Biochemist: The target is probable prefoldin subunit 6 from Trichinella, or possibly one domain of it.

Target sequence: MGDSSKQLKERLELEILKLQNIQNDIKKQARVRQQVETQYTENHFALEELNLLTDQTVIYKMIGPVLVKHSLAEAKSTITKRLEFIDQEKKRLDDALENTKNEILTQKDKINSLQSKLSGTTAD

Starting minibinder: GDYEVEVELAGDIAFVRLIDENGKVTVFMFEADDPDDKITAEQLEEFFEAAIELFGPNNPALQRLLRALMREQIEELRNQ

How does this 80-residue design sit?

Structural biologist: The model cannot place it on the target with any confidence. All the structures and effects we discuss are computed predictions, untested by experiment. Each mutant is compared with the template, meaning the best design so far.

Biochemist: What does E31I do to the binder?

Structural biologist: It is predicted to improve binding. Glu31, on the third strand, had no reliable placement, whereas Ile31 rests against target Thr78 and Arg82. A branched hydrocarbon plausibly suits the threonine methyl and the arginine's aliphatic stem. This becomes the template.

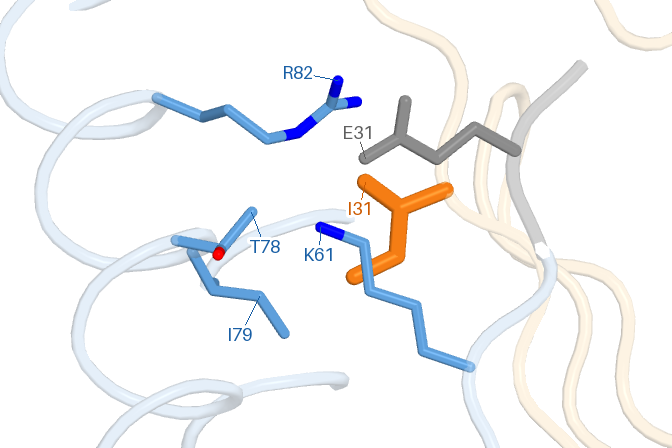
E31I near target Lys61, Thr78, Ile79 and Arg82, with the old side chain gray, the new one orange and target residues blue. The close-ups each come from a single predicted structure, whose polar contacts are dashed; some don't hold up in repeat predictions, and the text doesn't count them.

Biochemist: And E46F, in the first helix?

Structural biologist: That mutant is inferior by the score, so Glu46 stays. Both side chains lie against target Met62 and Pro65, but neighboring binder Phe47 loses target Leu67. The ring may disturb nearby packing without finding a new partner.

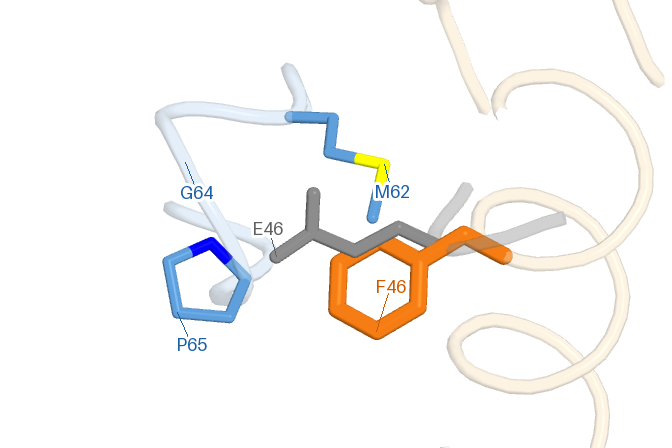
E46F beside target Met62, Gly64 and Pro65.

Biochemist: What about V25I/Q63A?

Structural biologist: The pair is predicted to be helpful and is carried forward. Ile25 keeps valine's contact with target Thr57 and adds a backbone hydrogen bond to target Val58, the kind that joins strands into a sheet. Position 63, in the second helix, has no steady target contact either way. Binder Ala50 gains target Met62, while binder Val27 and Glu46 each lose a contact. Neither change can be credited alone.

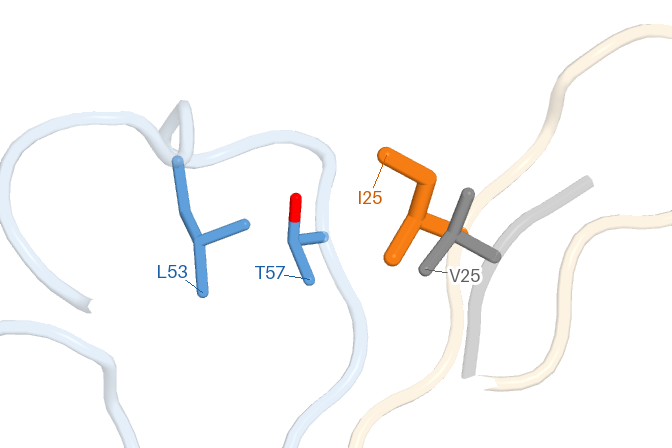
V25I near target Leu53 and Thr57.

Biochemist: How does the loop change D12S fare?

Structural biologist: By the model, it is more likely to bind. Asp12 had a salt bridge to target Arg82 and a hydrogen bond to target Asn43, but sat near the like charge of target Glu42. Neutral Ser12 hydrogen-bonds to Arg82, probably relieving that repulsion. Binder Ile31 and Pro35 also gain target Ile79 and Gln39, respectively. Ser12 joins the template.

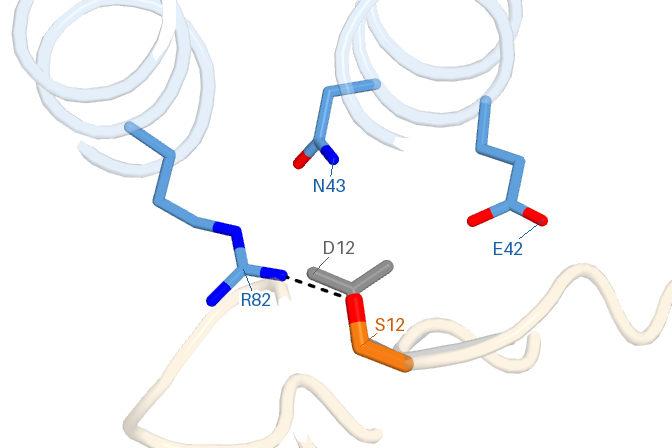
D12S among target Glu42, Asn43 and Arg82.

Biochemist: Suppose we combine E8S/A14I?

Structural biologist: The combination is predicted to impair binding and is dropped. Glu8, on the first strand, lay against target Phe45 and close to the like charge of target Glu49. Serine removes that charge but only grazes Phe45. Position 14, on the second strand, has no steady target contact before or after, so the cause is uncertain.

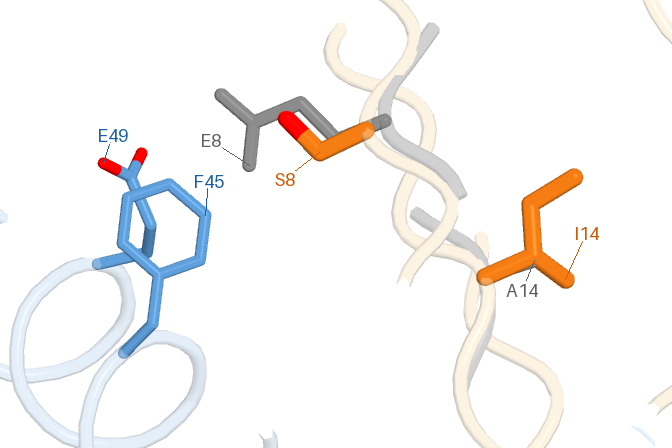
E8S/A14I, with target Phe45 and Glu49.

Biochemist: What happens with F15I/M29L/F30L/D36A?

Structural biologist: This mutant is superior by the score and becomes the template. On the second strand, Ile15 retains target Ala46 and Glu49 but gives up Leu50. Leu29 loses target Ala75 while keeping Ile59, Lys61 and the backbone bonds to Tyr60 and Met62. Position 30 still meets target Met62, and loop position 36 still just brushes target Gln39. Compact aliphatic side chains may fit better, but the contacts do not explain the gain or single out one change.

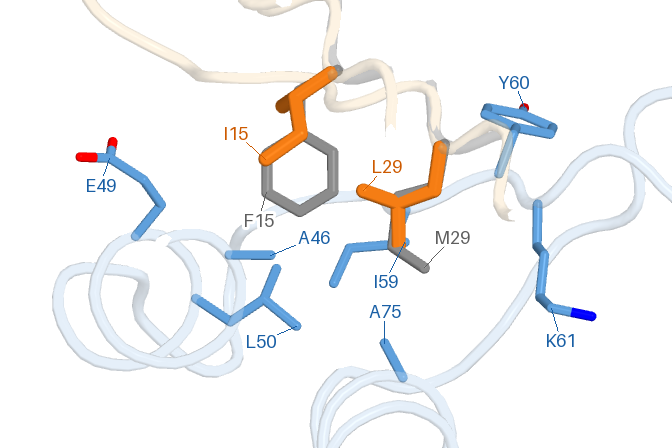
M29L and F15I, with target Ala46, Glu49, Leu50, Ile59, Tyr60, Lys61 and Ala75.

Biochemist: And E8S alone?

Structural biologist: It is predicted to be harmless, with no gain, so Glu8 remains. Packing on target Phe45 gives way to glancing contact with Phe45 and Glu49. That casts suspicion on A14I in the earlier pair, although the template has since changed.

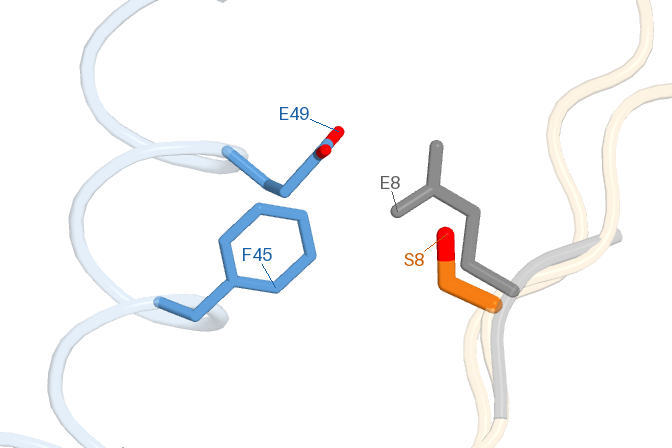
E8S beside target Phe45 and Glu49.

Biochemist: What if we reverse position 31 with I31E?

Structural biologist: The reversal is predicted to be harmful. Glu31 still leans on target Arg82 and forms salt bridges with it and Lys61. Yet binder Ile25 loses target Thr57 and its backbone bond to Val58, and binder Leu29 trades target Ile59 for Ile79. The charge pairs apparently come at the expense of the strand's fit. Ile31 stays.

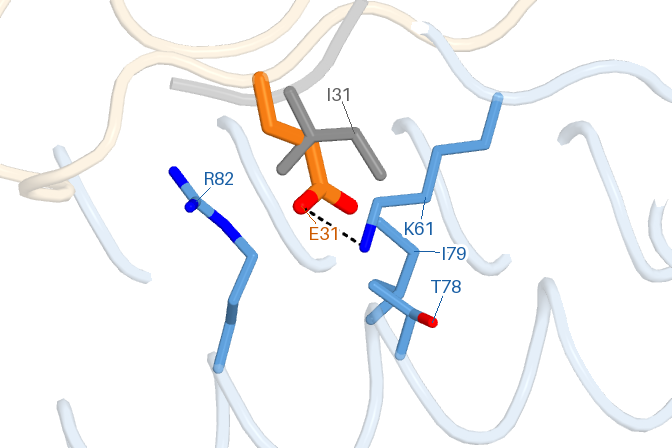
I31E among target Lys61, Thr78, Ile79 and Arg82.

Biochemist: Does F47L matter?

Structural biologist: It scores about level and is not adopted. Phe47, in the first helix, covers target Met62 and Leu67, while leucine reaches only Met62. Contacts gained elsewhere, including binder Ile13 with target Ile79, may compensate.

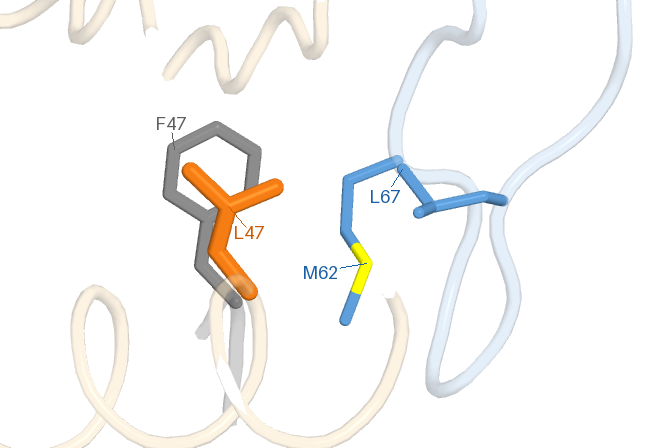
F47L next to target Met62 and Leu67.

Biochemist: How about A32T?

Structural biologist: Predicted binding is essentially unchanged, and Ala32 stays. This loop residue hydrogen-bonds to target Arg82 through its backbone, which threonine does too.

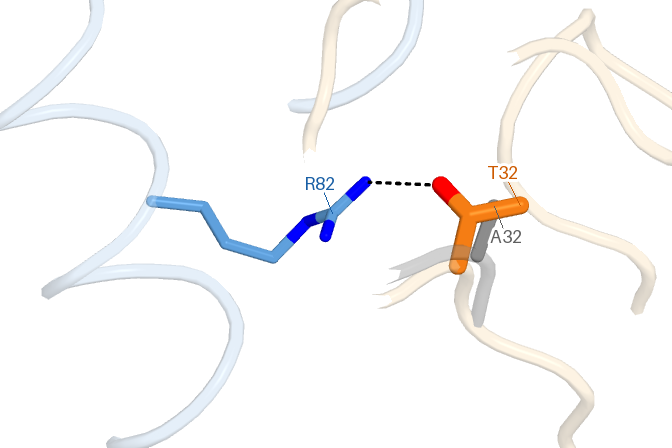
A32T near target Arg82.

Biochemist: And I13L/F28I?

Structural biologist: The pair is neutral by the score and is left out. Leu13, on the second strand, keeps target Asn43 and Ala46 and adds Glu42. Ile28, on the third, keeps target Leu67 but loses Tyr60, and binder Ile15 loses target Glu49. Both replacements remain hydrophobic, which may be why they are tolerated.

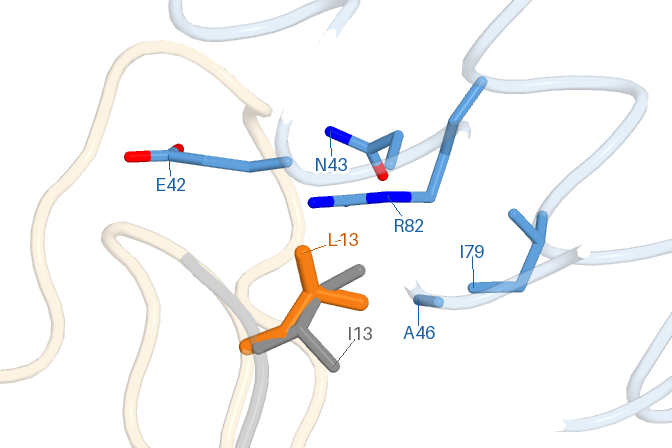
I13L with target Glu42, Asn43, Ala46, Ile79 and Arg82.

Biochemist: What comes of T26V/L30I/A36H/E46I?

Structural biologist: The model finds it less likely to bind, so the template stands. Val26 exchanges packing on target Val58 and Tyr60 for a backbone bond to Val58. Ile30 shifts its packing from target Met62 to Lys61 and makes backbone bonds to Tyr60 and Met62. His36 settles on target Gln39, and Ile46 on target Met62 and Pro65. Meanwhile binder Ser12 switches from target Arg82 to Glu42, and binder Ala10 and Ile13 each lose a contact. That rearrangement may outweigh the additions, but no single change can be blamed.

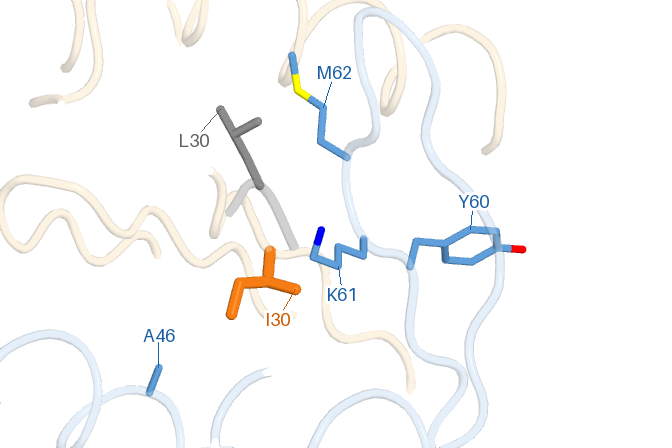
L30I with target Ala46, Tyr60, Lys61 and Met62.

Biochemist: What does E46Y do?

Structural biologist: It is predicted to be harmless but no better, and is not kept. Tyrosine, like glutamate here, only skims target Met62. Phenylalanine's earlier penalty therefore cannot be a general intolerance of rings.

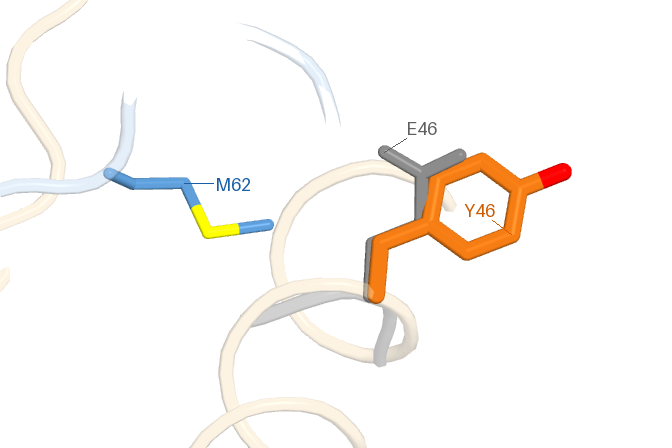
E46Y beside target Met62.

Biochemist: And E8F/F28I/A32W/D34E together?

Structural biologist: They are predicted to impair binding and are discarded. Phe8 spreads from target Phe45 onto Ala46 and Glu49. Trp32 keeps the backbone bond to target Arg82, which loop position 34 still scarcely reaches. Ile28 again loses target Tyr60, and binder Phe47 loses target Leu67. Thinner packing there could contribute, though similar losses were tolerated separately.

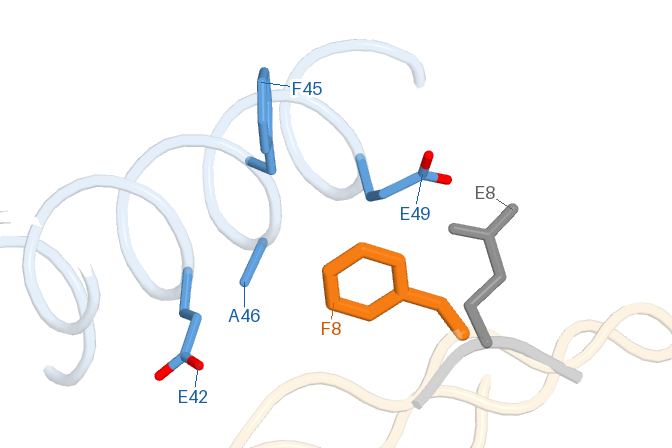
E8F against target Glu42, Phe45, Ala46 and Glu49.

Biochemist: What about A32V?

Structural biologist: The score hardly moves, so alanine remains. The backbone bond to target Arg82 persists, and binder Asp33 adds another. As with threonine, the side chain seems to matter little.

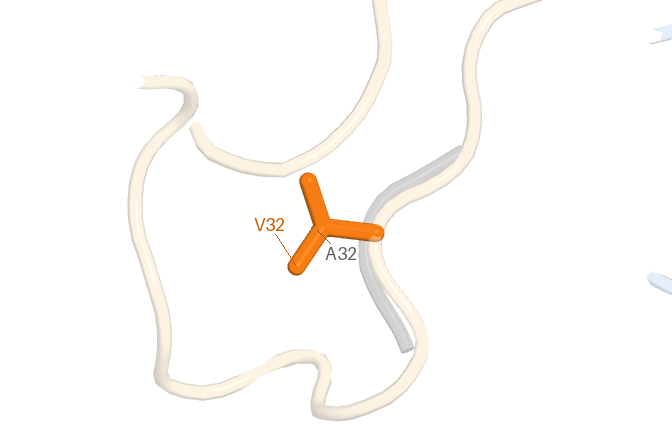
A32V, with no target residue close enough to be drawn.

Biochemist: How does F28W compare?

Structural biologist: It is neither superior nor inferior, and Phe28 stays. Tryptophan lies on the same target residues, Tyr60 and Leu67, so its larger ring apparently finds nothing extra.

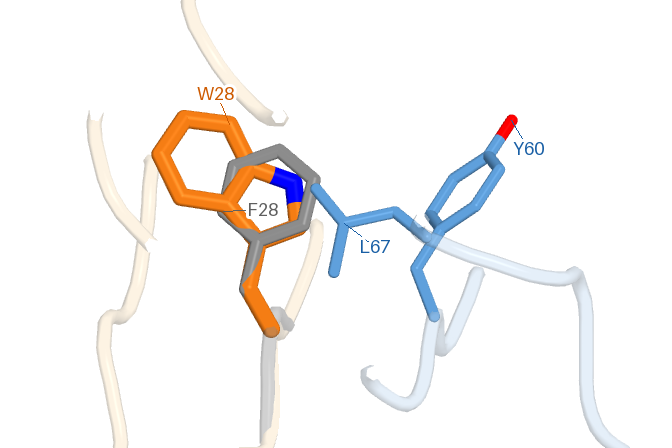
F28W against target Tyr60 and Leu67.

Biochemist: And F28W/L30M?

Structural biologist: This too is predicted to be harmless without helping, so the template holds. Trp28 keeps the same partners, and Met30 meets target Met62 as leucine did. Binder Asp33 gains a backbone bond to target Arg82, while binder Leu54 loses target Leu67.

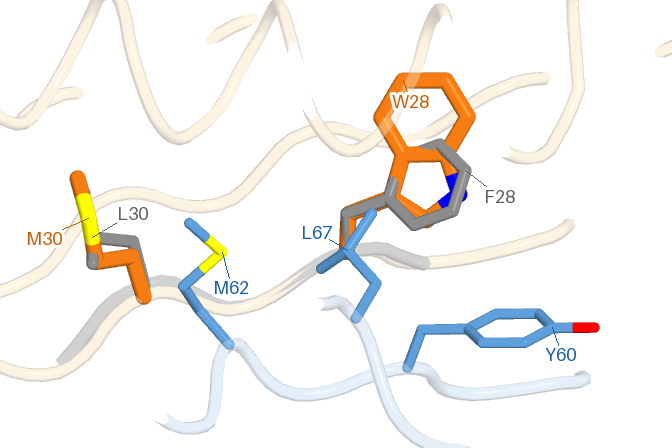
F28W/L30M with target Tyr60, Met62 and Leu67.

Biochemist: What is the effect of I13D?

Structural biologist: It is predicted to be severely harmful, and Ile13 stays. Aspartate abandons the packing on target Asn43 and Ala46 for a salt bridge with Arg82. Binder Ala10 and Ile15 lose target Glu42 and Glu49, and binder Ala32 loses its bond to Arg82. Since leucine was tolerated, this site probably needs hydrophobic bulk, and burying a carboxylate is costly.

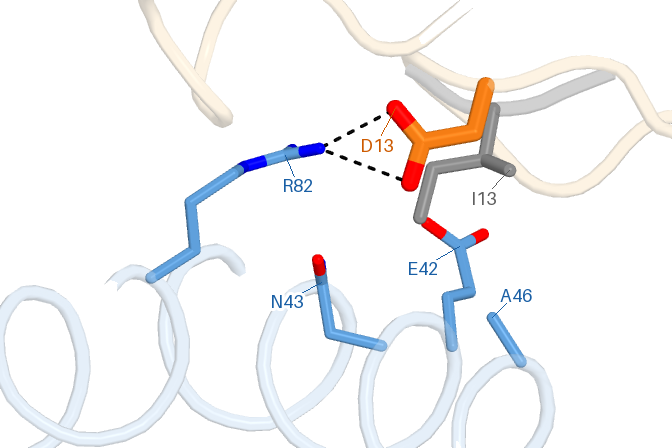
I13D among target Glu42, Asn43, Ala46 and Arg82.

Biochemist: And G11D?

Structural biologist: Predicted binding stays about the same, and it is not adopted. Loop residue Gly11 grazes target Glu42. Aspartate puts a like charge nearby, and binder Ile15 loses target Glu49, with no evident penalty. Solvent may screen the charge.

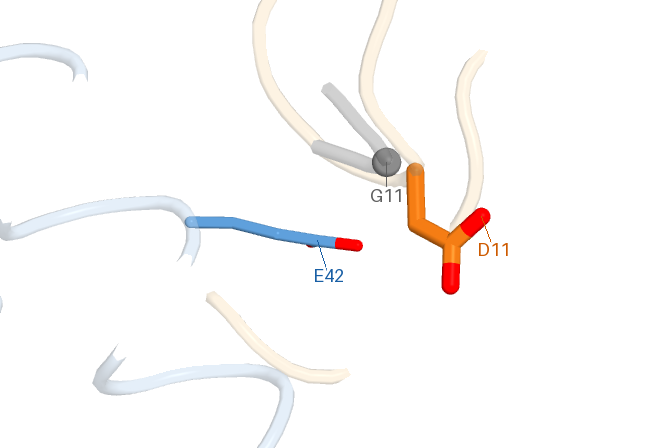
G11D near target Glu42.

Biochemist: Which design comes out best overall?

Structural biologist: The one carrying D12S/F15I/V25I/M29L/F30L/E31I/D36A/Q63A. It is far superior to the start by the score, with a confidently predicted interface.

Final sequence: GDYEVEVELAGSIAIVRLIDENGKITVFLLIADDPADKITAEQLEEFFEAAIELFGPNNPALARLLRALMREQIEELRNQ

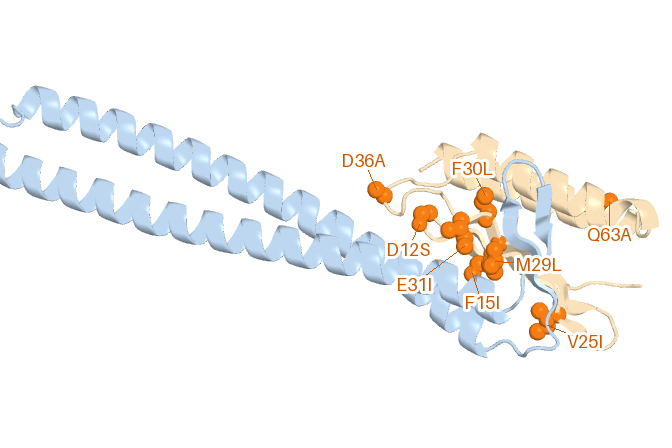
The final complex, with the target pale blue, the binder pale orange and side chains that differ from the start as orange spheres.

Biochemist: So what does this target want from a binder?

Structural biologist: The predictions favor a strand, here binder residues 25 to 29, pairing through its backbone with target Val58, Tyr60 and Met62. Hydrophobic side chains at binder 28, 30, 47, 50, 54 and 55 cover target Tyr60, Met62 and Leu67, with some freedom of size at 28, 30 and 47.

Against the target's helices, they favor aliphatic residues at binder 13 and 15 over target Ala46, with binder Arg17 pairing with target Glu49. Target Arg82 is best met by neutral partners: the binder's Ser12, Ile31, Pro35 and the backbone of residue 32.

They disfavor acidic residues at binder 12, 31 and especially 13, even though each forms a salt bridge to Arg82. Extra bulk at binder 32 or 46 brings no predicted gain.